Client: Which surface of the target does this nanobody cover?

Consultant: It covers a helix, the neighboring strands and nearby loops of a SnoaL-like domain-containing protein from Alphaproteobacteria. None of these binders has been made or tested, so structures and binding effects alike are predictions.

Client: Here is the target: MLDDVIARYIQSYNARDIDGMLDCVTDDVVFENISNAGGSMRLDGKDMMRQVAELSGNAFSYRRQRLINVVSGAGKAAAEIEFEGKAAVDLPNGIKAGETVKVRGASFFEFRGNLLCRIADYS

And the starting nanobody: QLQLVESGGGLVQAGGSMRLSCAASGSIRVDIGGWHRQAPGKQRELVAAIDQGGTKYDDSVKGRFTISRDNTKNTVYLQMNSLKVEDTAVYYCARLYYEGVNPHVYWGQGTQVTVSS

Here is the predicted structure of the unmutated complex.
Amino acid sequence: MLDDVIARYIQSYNARDIDGMLDCVTDDVVFENISNAGGSMRLDGKDMMRQVAELSGNAFSYRRQRLINVVSGAGKAAAEIEFEGKAAVDLPNGIKAGETVKVRGASFFEFRGNLLCRIADYS
Amino acid sequence: QLQLVESGGGLVQAGGSMRLSCAASGSIRVDIGGWHRQAPGKQRELVAAIDQGGTKYDDSVKGRFTISRDNTKNTVYLQMNSLKVEDTAVYYCARLYYEGVNPHVYWGQGTQVTVSS
């Protein structure tokens, strides 16, 4: 089922299992972070996702995403996500190392077969 | 927005040393810096990364490469010592900042490092 691959992707994120996350995506996956402040980042392909995951992996000493709600159909899905993390370093928005932050976001997914070919994280 | 200026690189003999620099301009707050490298026909791989909590190195460069930062110049450096022919690659600077809890990454254009025997 399409919800199963999303759950595996998030479970791998929570376990810091980069290989597990990448097993959920196509080779040509597109990943985007899209911010209400107008900024966006786009990664093209599994290799670029790996490189960013490796670079960014220590910003939080503890991190977890929780699926709250998922709506799917026509080869696409949208999920409500709660992120909880304990910062390992000072972050630009004033969060200090050692502080716990909870934020809500949404993710859109597109599928090709049983794999994710697009992931867009909105916050 | 964020602009990266890479410097250093070029041709060096095996056993030699070289320093790469990656200066970021624009409005930058807290930053993670690093280098990846890509040899012909190979995947781009992480070489070194630095943040407030410390440094990380690929096993193949530990003891030979040192990553450091100068926050007054918003610059990250990669000091490469005891260079080997196997270190020949294009080296890409990466600078990462957080907007909220989400990372945003900027890549340099790449700097060729060629180690001759």
């Amino acid at each position: 089922m399409l919800d199963d691959v999303i759950a595996r992707y998030i479970q791998s994120y929570n376990a810091r299992d980069i290989d597990g996350m990448l097993d959920c995506v196509t080779d040509d996956v597109v990943f985007e972070n899209i911010s209400n402040a107008g900024g966006s980042m786009r990664l093209d392909g599994k290799d670029m996702m790996r490189q960013v995951a490796e670079l960014s992996g220590n910003a939080f000493s503890y991190r977890r995403q929780r699926l709250i709600n998922v709506v799917s159909g026509a080869g696409k899905a949208a999920a409500e996500i709660e992120f909880e993390g304990k910062a390992a370093v000072d972050l630009p928005n004033g969060i200090k190392a050692g502080e716990t932050v909870k934020v809500r976001g949404a993710s859109f997914f597109e599928f090709r077969g049983n794999l994710l070919c697009r992931i867009a994280d909105y916050s | 927005q964020l602009q990266l200026v890479e410097s250093g690189g070029g041709l060096v003999q095996a056993g030699g040393s070289m320093r790469l620099s990656c200066a970021a301009s624009g409005s930058i707050r807290v930053d993670i810096g690093g280098w990846h490298r890509q040899a012909p026909g190979k995947q781009r791989e992480l070489v070194a990364a630095i943040d407030q909590g410390g440094t990380k190195y690929d096993d193949s460069v530990k003891g030979r490469f040192t990553i450091s930062r100068d926050n007054t110049k918003n610059t990250v450096y990669l000091q490469m010592n005891s260079l080997k022919v196997e270190d020949t690659a294009v080296y890409y600077c990466a600078r990462l900042y957080y907007e909220g809890v989400n990372p945003h990454v900027y890549w340099g254009q790449g700097t060729q490092v060629t180690v001759s025997s």

How do they meet?

Consultant: Numbering runs sequentially along each chain, with no antibody scheme. The binder's framework lies against the target helix around Asp47, Met48 and Gln51. CDR1 and CDR2 reach the target loop from Val89 to Pro92, while CDR3 extends across the helix to the strands. Each step is compared with the baseline, the best design so far.

Client: What does E99M+H104N do?

Consultant: It ranks about level, so the baseline stays. In CDR3, Glu99 hydrogen-bonds to target Ser35, whereas Met99 lies against target Phe31. His104 makes little contact, and Asn104 meets target Ser56. The binder docks differently, so these are more than local changes.

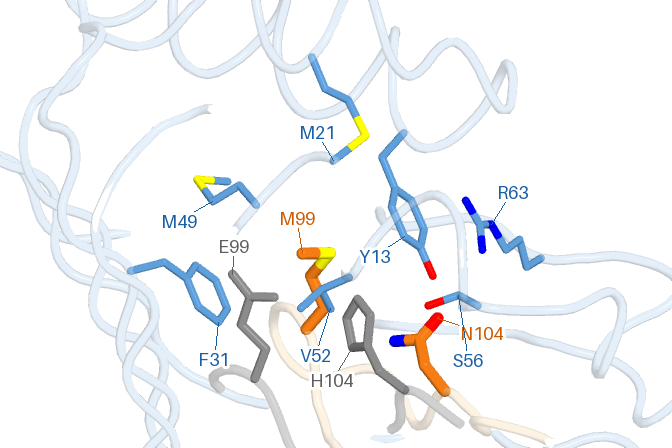
E99M+H104N near target Phe31 and Ser56, with the old binder laid onto the new pose, old side chains gray, new ones orange and target residues blue. These views use one predicted model apiece and draw its polar contacts as dashes; the text follows the consensus of the predictions, so the two can differ.

Client: And G33L+K56R?

Consultant: The calculation strongly favors it, and both replacements carry forward. In CDR2, Lys56 only grazes target Glu54, but Arg56 hydrogen-bonds to the backbone of target Glu54 and Leu55, plausibly because its broad guanidinium group can span two carbonyls. Binder Arg29 also gains a salt bridge to target Asp90. CDR1 position 33 hardly reaches target Leu55 before or after, though this step cannot separate the two replacements.

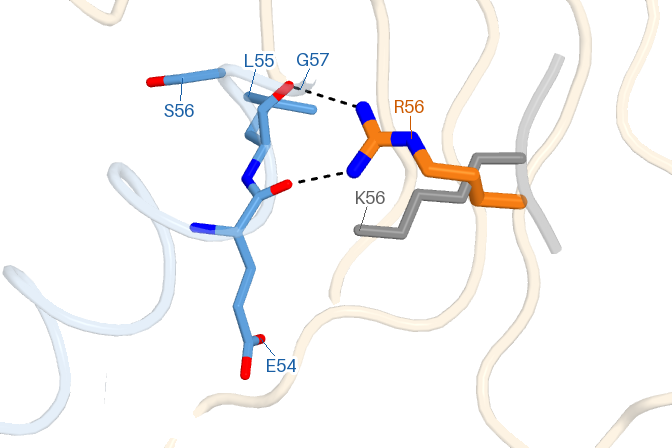
K56R beside target Glu54 and Leu55.

Client: How about Y97V+N102R?

Consultant: This CDR3 pair is predicted to bind better and becomes the baseline. Val97 rests on target Pro92, as the tyrosine does. Arg102 exchanges the asparagine's hydrogen bond to target Ser123 for one to Gln65 and a salt bridge with Asp121. Its length and positive charge seem well matched to that acidic site.

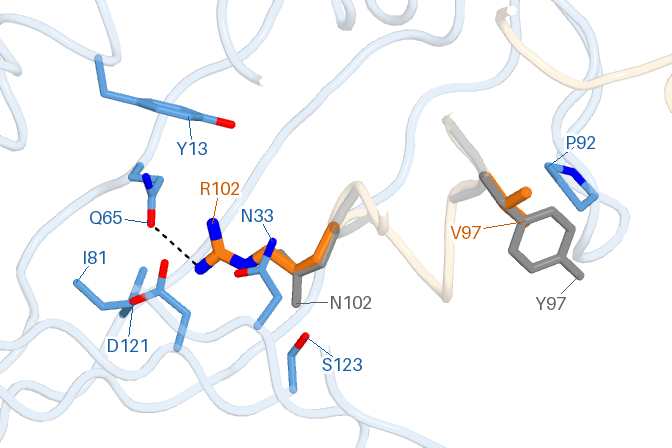
Y97V+N102R with target Gln65, Pro92 and Asp121.

Client: What comes of L33V+V101I?

Consultant: The ranking hardly moves, and neither is kept. Binder position 33 stays at the margin. In CDR3, Ile101 keeps the valine's hydrophobic partners, target Phe60, Phe83 and Val103, and adds Ser123. The patch apparently accommodates an extra carbon without rewarding it.

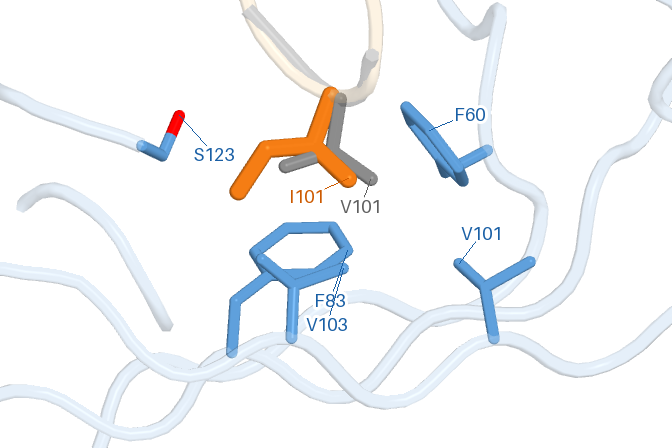
V101I among target Phe60, Phe83 and Val103.

Client: And Q52G+H104N?

Consultant: It underperforms in silico. CDR2's Gln52 lies against target Val89 and Asp90 and hydrogen-bonds to the latter's backbone, nearly all of which glycine gives up. Binder His104 now touches target Asn33, Ser40 and Met41, while asparagine retains only Met41. Either loss could matter.

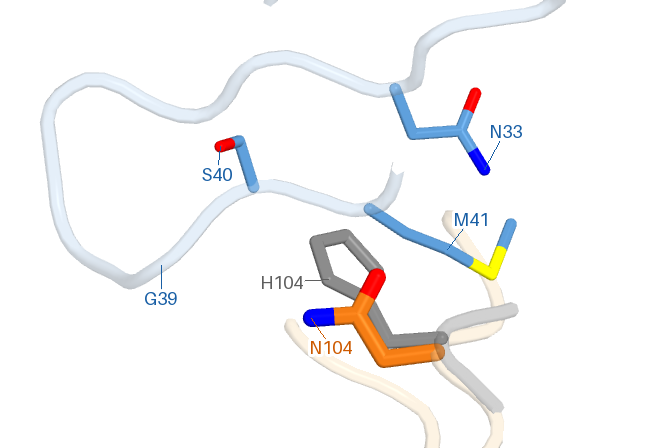
H104N near target Asn33, Ser40 and Met41.

Client: What happens with V30R+I32W?

Consultant: It ranks lower. In CDR1, Arg30 adds a hydrogen bond to the backbone of target Leu91. Trp32 leaves target Leu55, bonds to the Ser56 backbone and reaches Ala59, Val89 and Leu91. However, binder Arg29 loses its salt bridge and Tyr98 its contact with target Leu91, so the added bulk may displace useful neighbors.

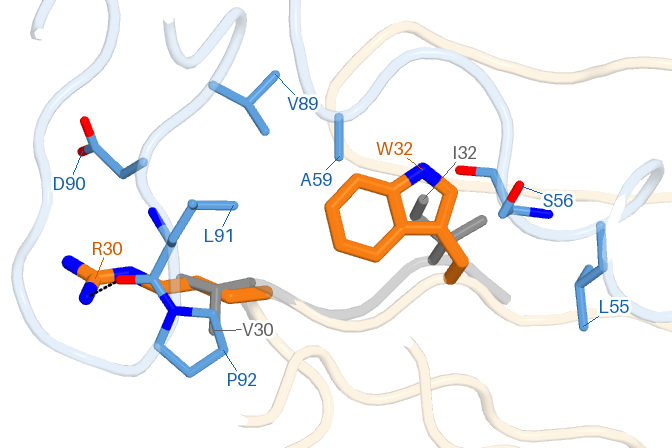
V30R+I32W with target Leu55, Ser56, Asp90 and Leu91.

Client: How does R56K+E99R fare?

Consultant: It is predicted to bind worse. Binder Lys56 holds the backbone of target Glu54 but releases Leu55. Arg99 settles against target Ser35, which the glutamate now only skims. The missing hydrogen bond is a plausible cause.

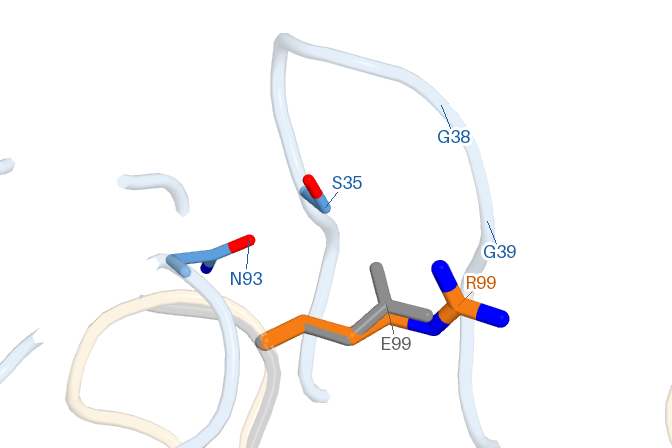
E99R near target Ser35, Gly38, Gly39 and Asn93.

Client: What about L96V+E99R?

Consultant: The calculation has no clear preference, so the baseline stands. In CDR3, Val96 preserves the leucine's contacts with target Leu55 and Ser56, and Arg99 again meets target Ser35. Since E99R is tolerated here, R56K looks the likelier cause of the previous drop.

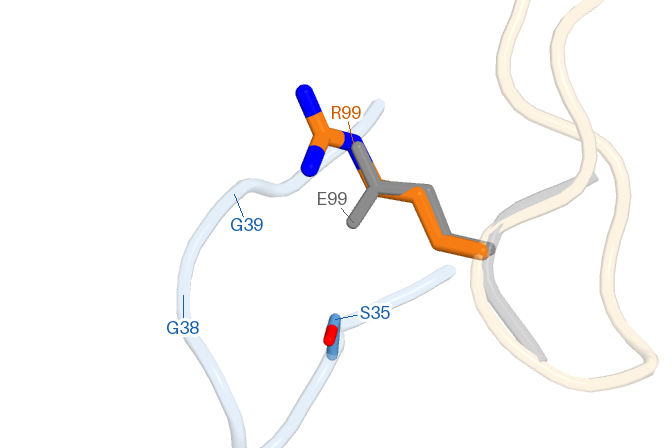
E99R beside target Ser35, Gly38 and Gly39.

Client: And V101I+R102N?

Consultant: That is predicted to destabilize the complex greatly. Binder Ile101 keeps the hydrophobic patch, but Asn102 surrenders the links to target Asp121 and Gln65 for a hydrogen bond to Ser123. With isoleucine tolerated earlier, losing the arginine probably explains the fall.

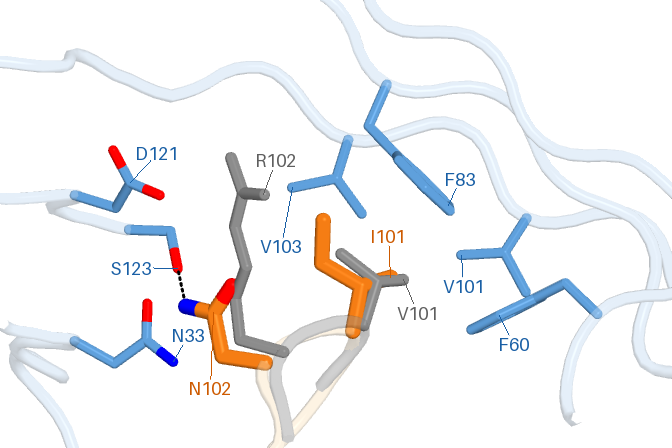
V101I+R102N with target Phe60, Phe83, Asp121 and Ser123.

Client: What does V97R+R102L give?

Consultant: Roughly a tie in silico, and it is not adopted. Binder Arg97 stays on target Pro92. Leu102 cannot form a salt bridge, yet it lies against target Asn33, Asp121, Tyr122 and Ser123, while binder Glu99 and His104 gain hydrogen bonds to target Ser35. These contacts may substitute for the charge pair, or Arg97 may offset a loss.

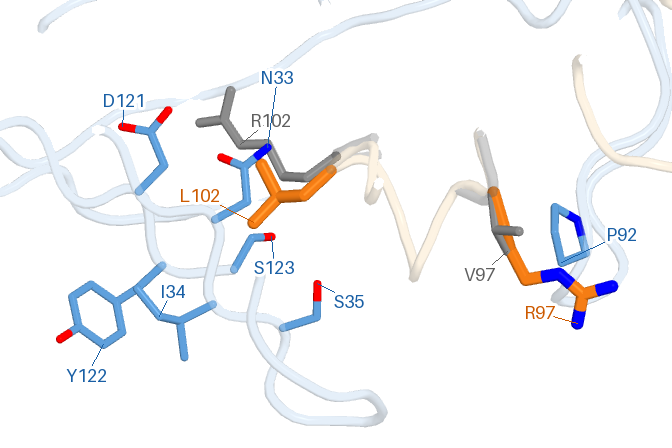
V97R+R102L with target Pro92, Asp121 and Tyr122.

Client: And E99R+R102N?

Consultant: It ranks far lower. Binder Arg99 reaches target Asn33 and Ser35, but Asn102 scarcely meets target Gln65 or Asp121. The binder shifts, and its Val97 leaves target Pro92. Asparagine again seems a poor anchor here, lacking both arginine's reach and leucine's nonpolar surface.

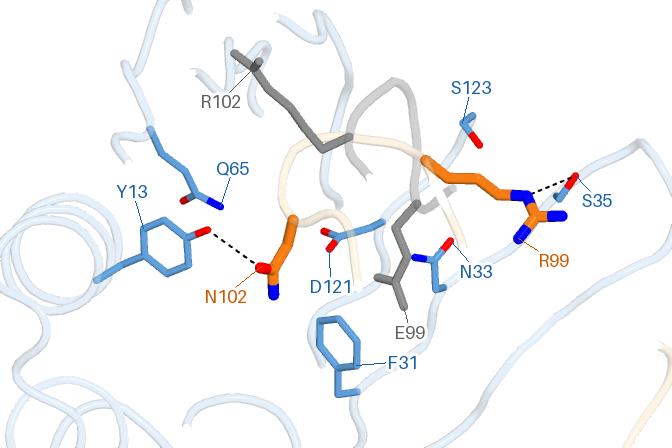
E99R+R102N near target Asn33, Ser35 and Asp121, with the old binder laid onto the new pose.

Client: How about I32V+Q52Y?

Consultant: The calculation disfavors it. The shorter Val32 keeps target Leu55 but loses Ser56. Tyr52 lies on target Asn58, Ala59 and Val89, without glutamine's bond to Asp90. Binder Arg29 and Val30 also leave Asp90, and Arg56 loses its bond to target Leu55, suggesting a wider loosening.

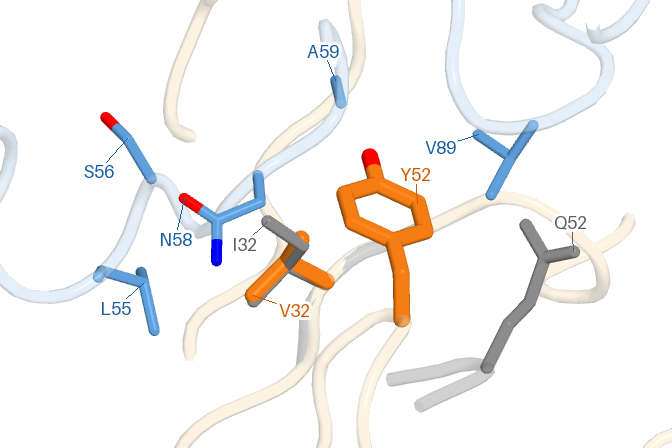
I32V+Q52Y near target Leu55, Asn58 and Val89, with the old binder laid onto the new pose.

Client: What about D31L+Y98F?

Consultant: Predicted binding is much worse. In CDR1, Leu31 presses on target Pro92, which the aspartate only brushes. In CDR3, Phe98 retains the tyrosine's contacts with target Ala59, Phe60 and Leu91. Binder Arg29 and Val30 lose target Asp90, so CDR1 may be displaced, but the contacts do not fully explain so large a drop.

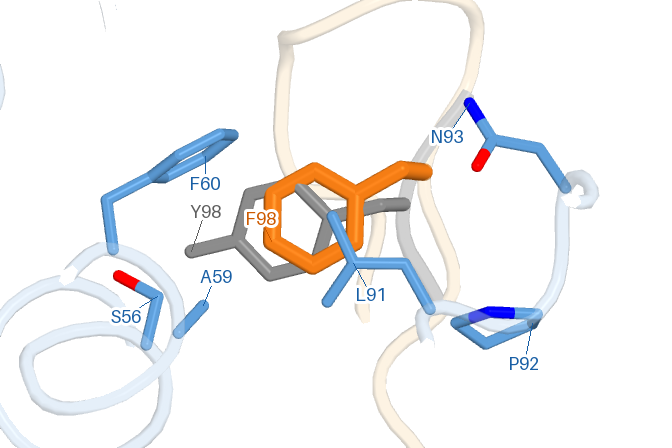
Y98F among target Ala59, Phe60 and Leu91.

Client: And V97F+E99H?

Consultant: It underperforms badly in silico. In the baseline, Val97 sits on target Pro92 and Glu99 makes only glancing contacts. The variant cannot be placed reliably on the target, so there are no new contacts to explain the result.

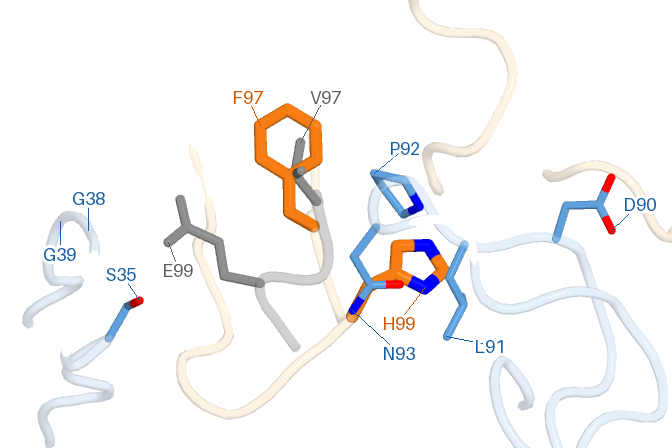
V97F+E99H near target Ser35 and Pro92, with the variant laid onto the earlier design's pose.

Client: Where does Q52G+E99Y land?

Consultant: About even in the ranking, leaving the baseline unchanged. Gly52 again forfeits the bond to target Asp90, and binder Arg29 loses its salt bridge. Meanwhile Tyr99 meets target Gly38, and binder Ile32 and Arg56 pick up target Ala59 and Asn58, respectively. Such gains may compensate, so the Asp90 contacts do not look indispensable.

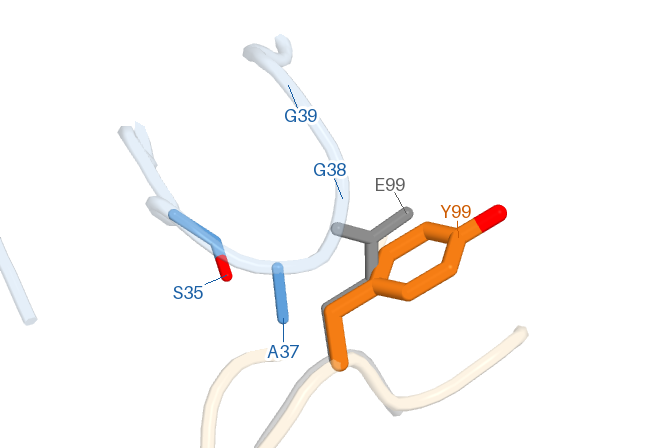
E99Y beside target Ser35 and Gly38.

Client: What does G53L+V97R do?

Consultant: It is predicted to stabilize the complex, and both replacements join the baseline. In CDR2, Leu53 puts a hydrophobic side chain against target Val89, which glycine hardly reaches. Arg97 maintains the contact with target Pro92. The added nonpolar packing is a reasonable explanation, although neither replacement appears alone.

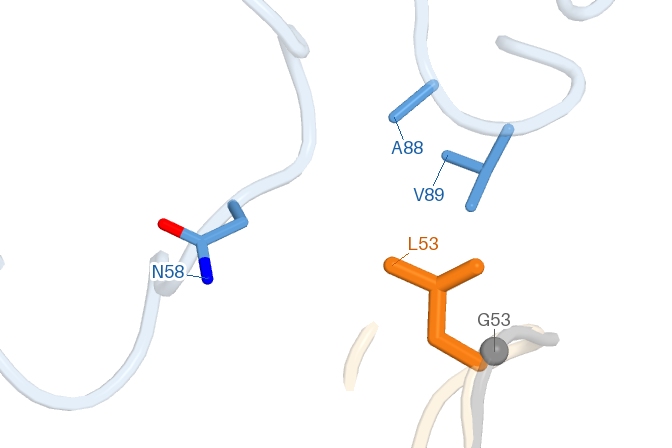
G53L near target Asn58, Ala88 and Val89.

Client: And E99H+H104L?

Consultant: It is strongly disfavored by the calculation. Unlike the peripheral glutamate, His99 hydrogen-bonds to the backbone of target Ile34, Asp121 and Ser123. Leu104 keeps target Met41 but exchanges Asn33 and Ser40 for Val52. The binder sits differently, so these new bonds probably come at the expense of the overall fit.

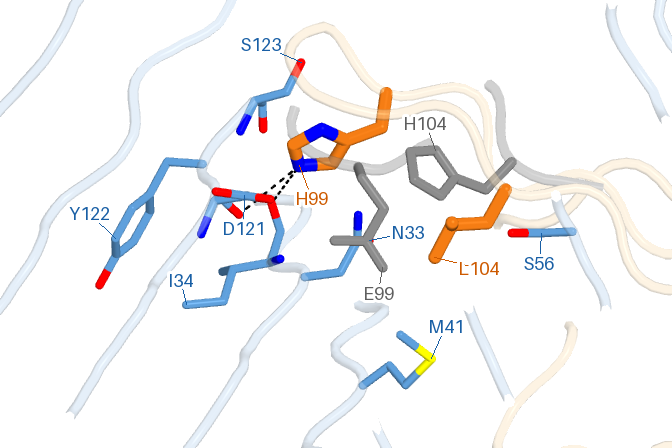
E99H+H104L near target Met41, Asp121 and Ser123, with the old binder laid onto the new pose.

Client: Which design ranks highest overall?

Consultant: The one carrying G33L+G53L+K56R+Y97R+N102R relative to the start. It is predicted to bind far better than the starting nanobody, with a confidently modelled interface: QLQLVESGGGLVQAGGSMRLSCAASGSIRVDILGWHRQAPGKQRELVAAIDQLGTRYDDSVKGRFTISRDNTKNTVYLQMNSLKVEDTAVYYCARLRYEGVRPHVYWGQGTQVTVSS

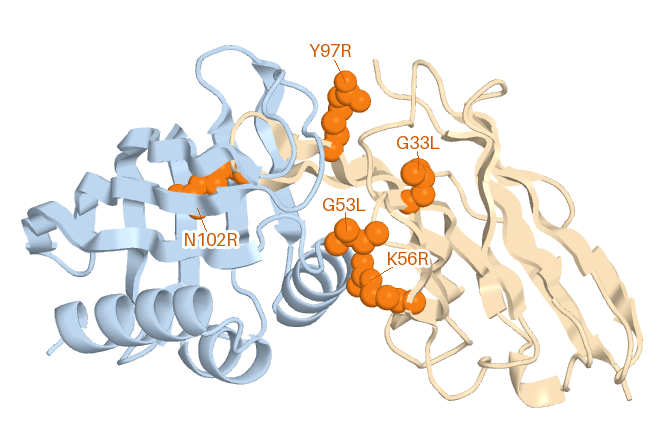
The whole final complex, with the target pale blue, the binder pale orange and side chains that differ from the start as orange spheres.

Client: So what does this target want from a binder?

Consultant: The predictions favor arginine at binder position 56, bonding to the backbone of target Glu54 and Leu55, and at 102, engaging target Gln65 and Asp121. Leucine at 102 is tolerated alongside Arg97. They also favor nonpolar cover from the binder: Leu53 on target Val89, valine or isoleucine at 101 on target Phe60 and Phe83, and Ile32 with leucine or valine at 96 on the helix. Binder Arg29, Val30 and Gln52 hold the target loop around Asp90, while the framework supports the helix.

The calculations argue against asparagine at binder position 102 and lysine at 56, and generally against disturbing the Asp90 contacts without compensation. No variant at binder position 99 ranks higher, and both with histidine there rank far lower. Because the replacements come in pairs, these preferences for single positions remain inferences.